A tyrosine sits between two prolines on a loop, beside strands that carry a mix of oily and charged side chains. That is our site, and the target is a bacterial TfoX N-terminal domain-containing protein.

Here is the target's sequence: MSSDPGFLEYVLDQLAMGPELEHKRLFGEYGLWLDGRIVALVCDDQLLVKPTDAGRELLGGAPPEVPPYPEARGWLLVEDLDDGEALRRLLRGTAAALPVAKGRKTRR

We start from this 79-residue minibinder: HLIRFVMPVLDADRNLLGEVPVSIRSASEERRVIRRARKEFRREYRRAYGGEVDEDAMEDVLVLFGVGLKRVIREKLAQ

Computed backbone of the complex, before any changes:
């Protein structure tokens, strides 16, 4: 079977971020968005966080990195899902480290 | 044999700009399919907005597409 809805529910319950964190099922896996930016993937019963130096530091400096697909860079594998406060800091820190969305959409 | 699906083309606000049909016949095509999807995303994005492609929006879509493709290959094409 592809994704396990129970795993996603556990991750969302641990995060306890309510509507601040959006999730969407795509191709049998899930993306997690914060502030309009994807910050994490839930796939293969793993939580993968978009790689940033802030995220690596919050995870102790050298977390496992897993490419979500063969040509992708590695994303940060979160192995400890039982500390919701740490998870929230990780996702918020990741979103803060991403470039600000320009909002410029050409109309030409 | 041949598996067909669709990649959405989304902007940074997740508005749907278009859809790109994609197909794959064997696991060996995985990298080619990803490269083609990236090219077609740019084409559809430019068609909708006429300017520079939002590379961050594109990569966000492609990571989800790539994860999904990897799963289809594992479950449907692994033998």
């Amino acid at each position: 079977m592809s994704s396990d809805p129970g795993f996603l529910e556990y991750v969302l319950d641990q995060l306890a971020m309510g509507p601040e964190l959006e999730h969407k099922r795509l191709f049998g896996e899930y993306g997690l968005w914060l502030d309009g930016r994807i910050v994490a993937l839930v796939c293969d019963d793993q939580l993968l966080v978009k790689p940033t130096d802030a995220g690596r530091e919050l995870l102790g400096g050298a977390p496992p990195e897993v490419p979500p697909y063969p040509e992708a860079r590695g994303w940060l594998l979160v192995e400890d899902l039982d500390d919701g406060e740490a998870l929230r800091r990780l996702l918020r820190g990741t979103a803060a480290a991403l470039p600000v969305a320009k909002g410029r959409k050409t109309r030409r | 044999h041949l598996i067909r699906f669709v990649m959405p083309v989304l902007d940074a606000d997740r508005n749907l700009l278009g859809e790109v049909p994609v197909s794959i016949r064997s696991a060996s095509e995985e990298r080619r399919v990803i490269r083609r999807a990236r090219k077609e995303f740019r084409r559809e994005y430019r068609r909708a907005y006429g300017g520079e492609v939002d590379e961050d929006a594109m990569e966000d879509v492609l990571v989800l597409f790539g994860v999904g493709l990897k799963r289809v290959i594992r479950e449907k094409l692994a033998q």

None of these binders has been made or tested, so every structure and binding effect is a prediction. Each variant is built on the best design so far, which we call the baseline, and mutations are always in the binder.

Incorporating G to Y at position 51 and V to L at position 63 is predicted to reduce affinity. In the baseline, V63 on the binder's second helix rests against the target's P68, Y69 and W75, while the binder's G51 lies in a loop with no lasting contact. The variant cannot be placed reliably on the target. Leucine may be too long for the valine's spot, but losing a flexible glycine could also matter.

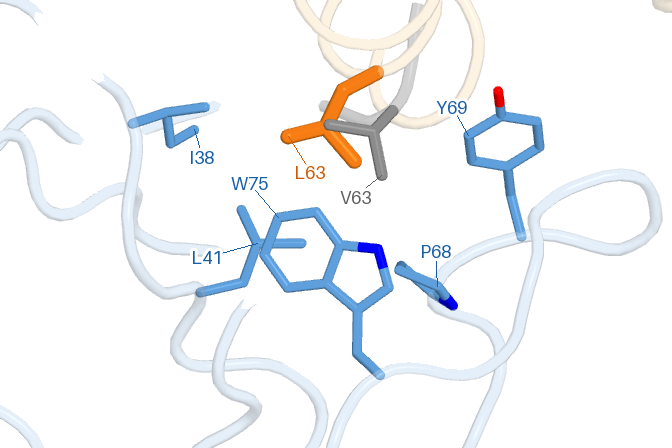
V to L at position 63, with the old side chain gray, the new one orange, and target residues including P68, Y69 and W75 blue. In every panel, a dashed line is a polar contact in that particular model; the text follows the consensus of the predictions, so the two can differ.

For R to P at position 71 with R to M at position 74, the model expects binding to fall. Both are on the second helix, where R71 touches the target's S2 and R74 forms a salt bridge with its D44. No dependable pose emerges, so we can only infer the cause: proline tends to break helices, and methionine has no charge to offer an aspartate.

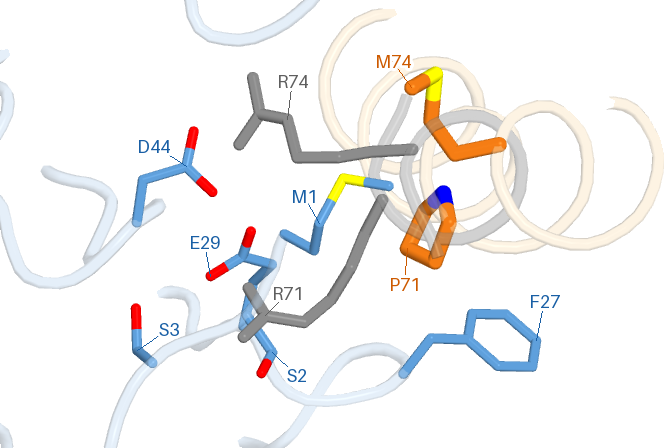
R to P at position 71 and R to M at position 74, near the target's S2, E29 and D44.

Given I to M at position 34 and G to N at position 66, the binder is predicted to bind about as before. Position 34, on the first helix, lets go of the target's Y69, while the new asparagine on the second helix packs against that tyrosine and hydrogen-bonds to it. The pose shifts, gaining contacts with the target's F27, Y30 and G31 and losing some with P70 and E71. The trade appears even, and we keep the baseline.

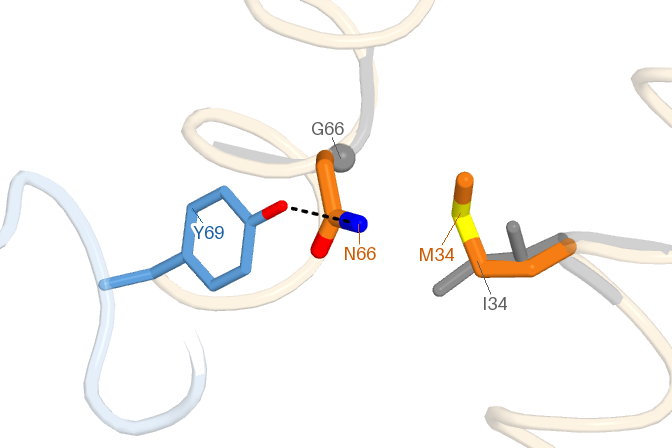
I to M at position 34 and G to N at position 66 around the target's Y69, with the old binder laid onto the new pose.

Incorporating V to I at position 63 and L to A at position 64 lowers the predicted affinity. The baseline's L64 lies against the target's L26, W33 and I38, a hydrophobic patch on the strands. Alanine would cover much less of it, and isoleucine might crowd the valine's spot next door. Without a trustworthy pose, both remain guesses.

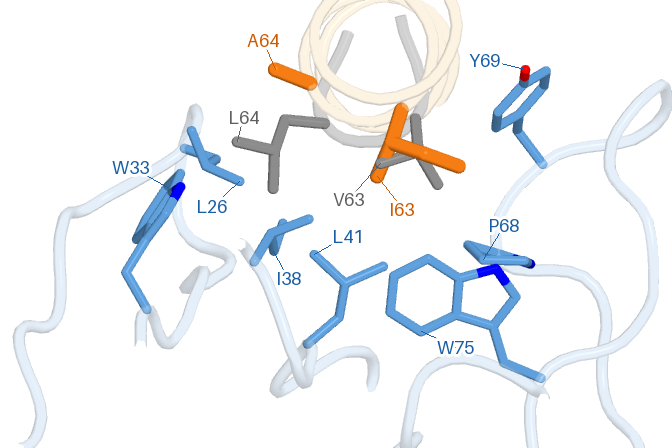
V to I at position 63 and L to A at position 64, with the target's L26, W33, I38 and W75.

For D to L at position 60 with E to L at position 75, the model expects binding to fall sharply. On the second helix, D60 leans on the target's I38 and pairs with its K50, whereas E75 only grazes its S2. The variant finds no convincing placement. Removing the lysine's charge partner is a plausible cause, though both acids go at once.

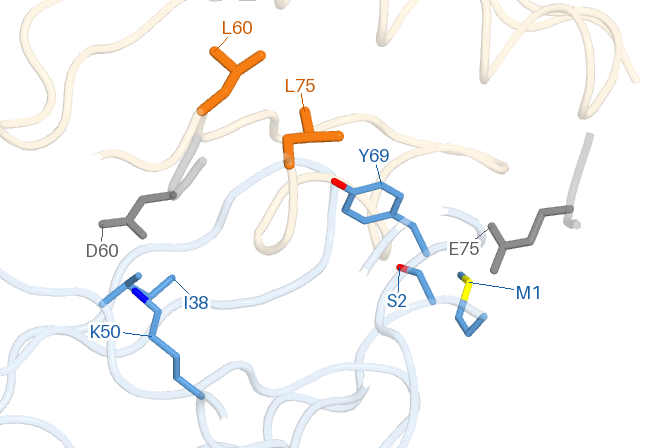
D to L at position 60 and E to L at position 75, laid onto the earlier pose, near the target's S2, I38 and K50.

With R to K at position 31 and G to H at position 51, the binder is expected to bind much as before. On the first helix, lysine still touches the target's E71 but loses the arginine's salt bridge to it. Histidine, like the glycine, makes no steady contact. That bridge seems dispensable, and the baseline stays.

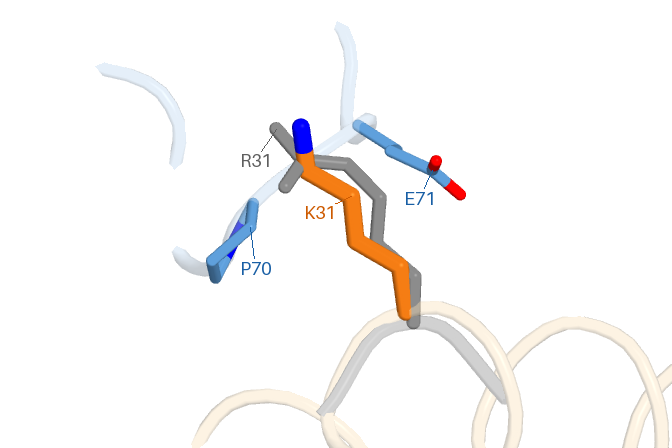
R to K at position 31, beside the target's P70 and E71.

Incorporating D to A at position 56 and V to A at position 67 is predicted to boost affinity greatly. Both lie on the second helix. Position 56 just brushes the target's R37 before and after, and where valine pressed on the target's E29 and P68, alanine only skims them.

Why would less contact help? Perhaps a smaller side chain lets the binder settle better, and alanine also favors helices. Elsewhere, the binder's F5 and P8 now reach the target's F27 and L26. The binder's D60 gains a hydrogen bond to the backbone of target I38, while its L64 loses touch with that residue. We cannot divide the credit, and both alanines enter the baseline.

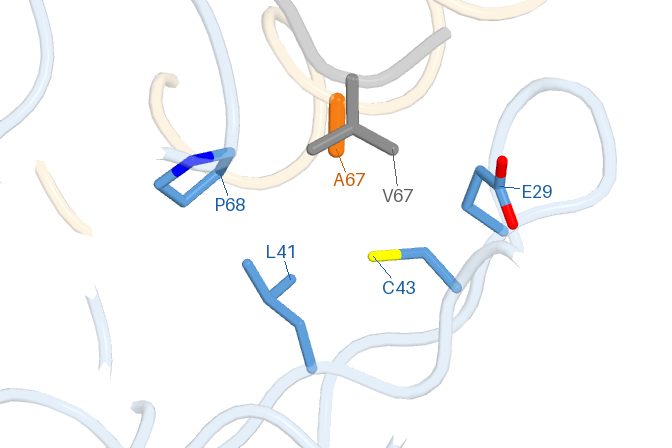
V to A at position 67, among the target's E29, L41, C43 and P68.

For V to M at position 63 with R to P at position 74, the model expects weaker binding. Methionine keeps the target's P68 and W75 but trades its I38 for Y69 and A72. Proline gives up the salt bridge with the target's D44 and may distort the helix. A few new contacts form elsewhere, apparently without making up the difference.

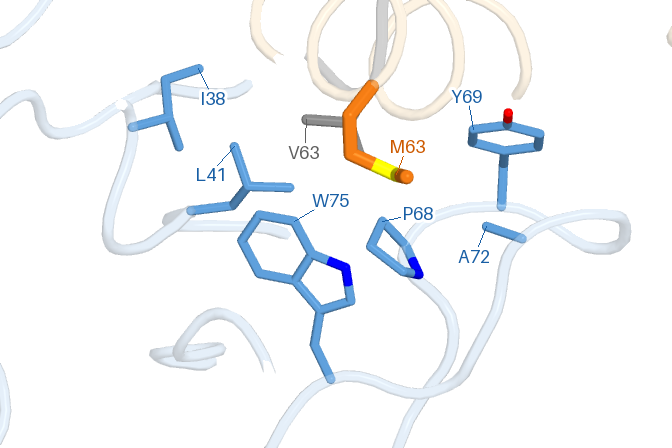
V to M at position 63, with the target's I38, P68, Y69, A72 and W75.

Carrying R to N at position 31 and R to I at position 71, the binder is predicted to bind less readily. Asparagine still touches the target's E71. In this baseline, though, R71 forms a salt bridge with the target's E29 and a hydrogen bond to the backbone of its G28. Isoleucine lies against the target's S2 and E29 but can make neither bond, which may explain the decline.

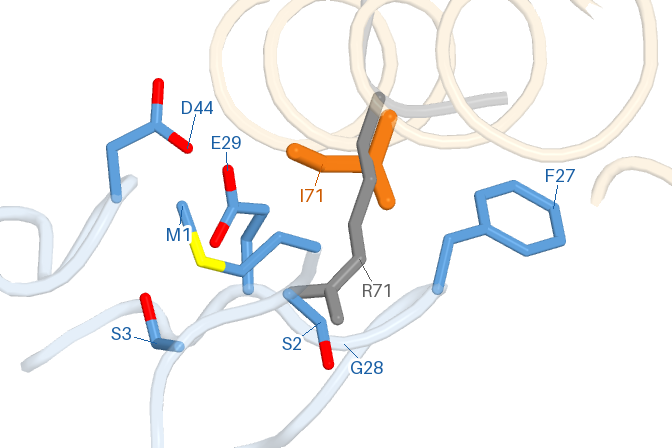
R to I at position 71, near the target's S2, G28 and E29.

Incorporating L to S at position 64 and R to M at position 74 cuts the predicted affinity severely. By now the binder's L64 nestles among the target's L26, E29, Y30, G31, W33 and L41. A small, polar serine is probably a poor filler for that space, and methionine cannot keep the bridge to the target's D44. The model settles on no reliable pose.

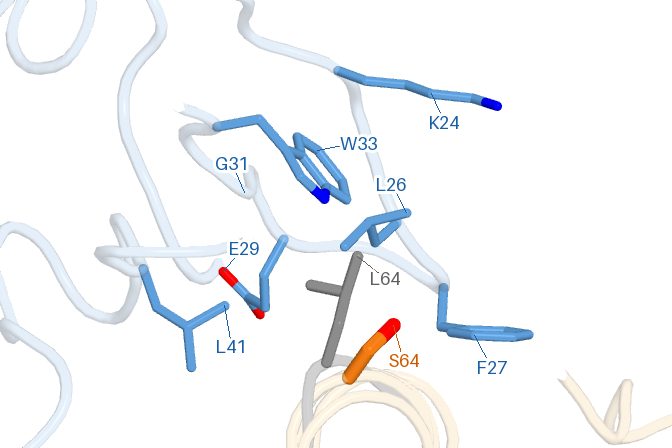
L to S at position 64, with the target's L26, G31, W33 and L41.

For R to K at position 42 with G to L at position 66, the model expects binding to rise. Position 42, on the first helix, has no steady contact either way. At 66, glycine hardly reached the target's Y69, and leucine now packs against it, a natural match for an aromatic ring.

The pose also shifts. The binder's L10 meets the target's F27, and the target's K24 gains a hydrogen bond to the backbone of binder A12 and a salt bridge with binder D13. The binder's F5 and P8 lose their recent contacts, and its R14 loses a bridge to the target's E22. Leucine looks the likelier contributor, but it is not tested alone. Both mutations join the baseline.

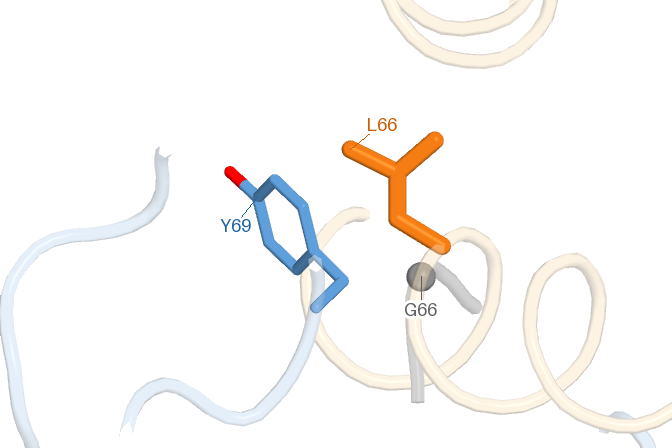
G to L at position 66, beside the target's Y69.

Given R to Q at position 14 and D to Y at position 60, the binder is expected to bind less readily. From its loop, R14 hydrogen-bonds to the backbone of the target's R25 and lies against its L26; glutamine scarcely reaches either. D60 pairs with both R37 and K50 on the target and bonds to the backbone of its I38. Tyrosine offers packing and a hydrogen bond to the target's P99 backbone instead, probably a poor exchange between two positive charges.

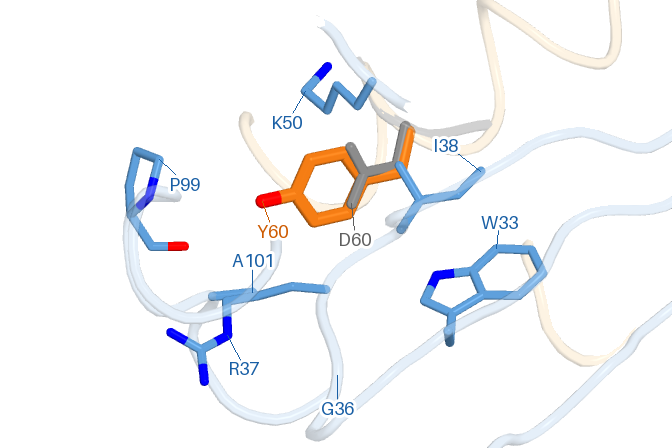
D to Y at position 60, with the target's R37, I38, K50 and P99.

Incorporating V to F at position 63 and L to M at position 66 is predicted to weaken binding. Methionine stays on the target's Y69. Phenylalanine keeps the target's L41 and W75 and reaches its K50, but leaves P68 and Y69. Every larger residue tried at 63 has come with a decline, which suggests a tight space, although each had a companion mutation.

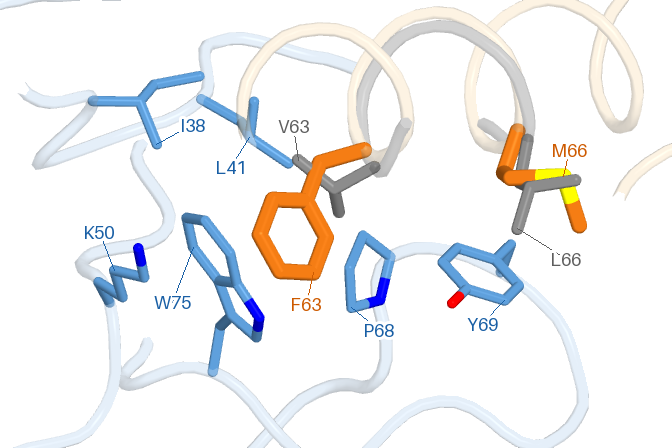
V to F at position 63 and L to M at position 66, with the target's L41, K50, P68, Y69 and W75.

For R to K at position 31 with D to W at position 60, the model expects a steep fall in binding. Lysine again loses the bridge to the target's E71, which seemed harmless earlier, so suspicion falls on tryptophan. It lies against the target's W33 and I38 but forfeits the aspartate's salt bridges and hydrogen bond. The binder's L64 also loses contact with that W33.

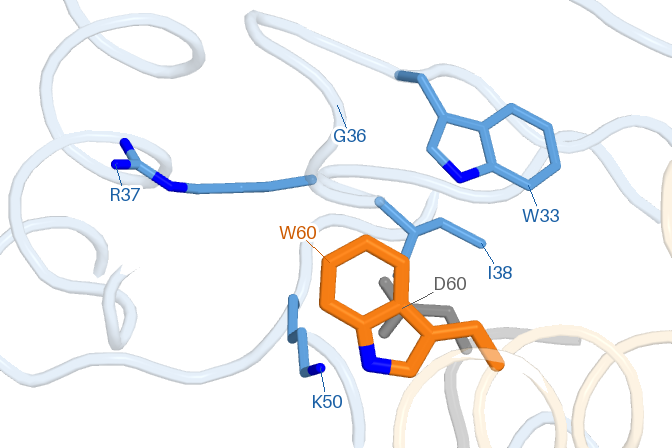
D to W at position 60, with the target's W33, R37, I38 and K50.

With E to I at position 30 and L to W at position 66, the binder is predicted to bind far less readily. Position 30, on the first helix, still touches the target's P70, and position 66 its Y69. But the pose moves: the binder's L10, A12 and D13 lose their hold on the target's F27 and K24, and the binder's R14 comes close to that lysine's like charge. Tryptophan's bulk may drive the shift, though isoleucine could share the blame.

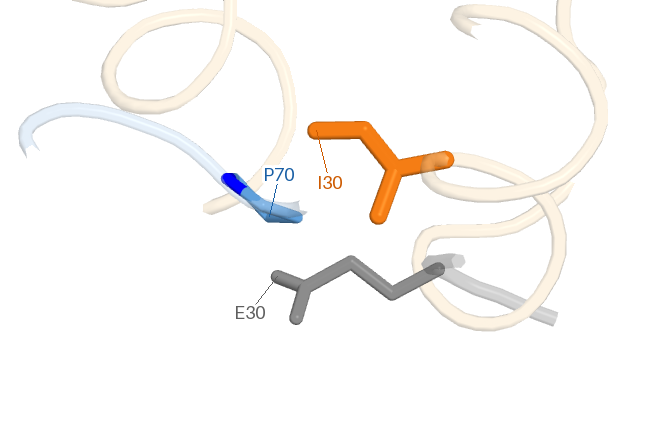
E to I at position 30, beside the target's P70.

Incorporating P to Y at position 8 and R to D at position 14 leaves the predicted affinity about the same. Position 8, on the first strand, only grazes the target's F27 either way. Aspartate gives up the arginine's contacts and pairs with the target's K24, while the binder's D13 loses its own bridge there. One acid seems simply to replace another, and the baseline stands.

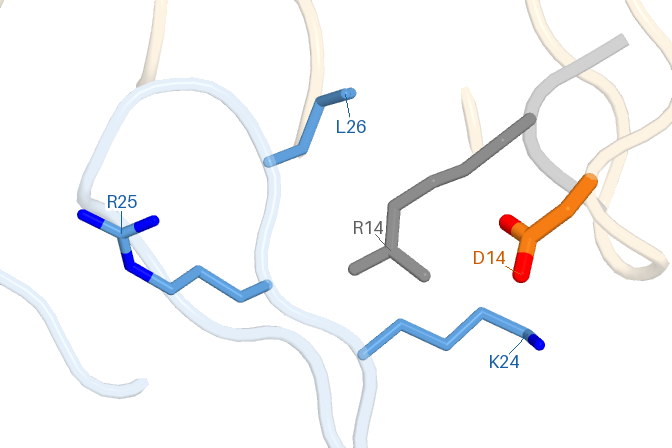
R to D at position 14, with the target's K24, R25 and L26.

The best design overall, predicted to bind far better than the start, carries R to K at position 42, D to A at position 56, G to L at position 66 and V to A at position 67.

Here is its sequence: HLIRFVMPVLDADRNLLGEVPVSIRSASEERRVIRRARKEFKREYRRAYGGEVDEAAMEDVLVLFLAGLKRVIREKLAQ

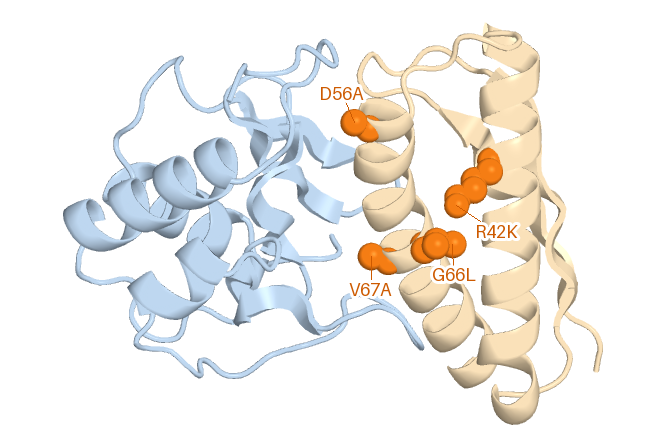
The whole final complex, with the target pale blue, the binder pale orange, and side chains that differ from the start as orange spheres.

So what does this target want? The predictions favor a helix with a hydrophobic center: leucine at 64 against the target's L26, W33 and L41, and a compact valine at 63 against its P68, Y69 and W75. They also favor leucine at 66 on that tyrosine and a small alanine at 67. Since mutations came in pairs, each preference is an inference.

Around that center, they favor matched charges: aspartate at 60 for the target's R37 and K50, and basic residues at 70 and 71 for the acidic patch of its E29 and D44. The first helix covers the target's Y69 to E71, while the binder's strand and loop meet the target's K24 to F27. Binder positions 14 and 31 appear to allow some change. What the predictions disfavor is shrinking 64, enlarging 63, putting tryptophan at 66, removing the charge at 60, 71 or 74, and placing proline in the second helix.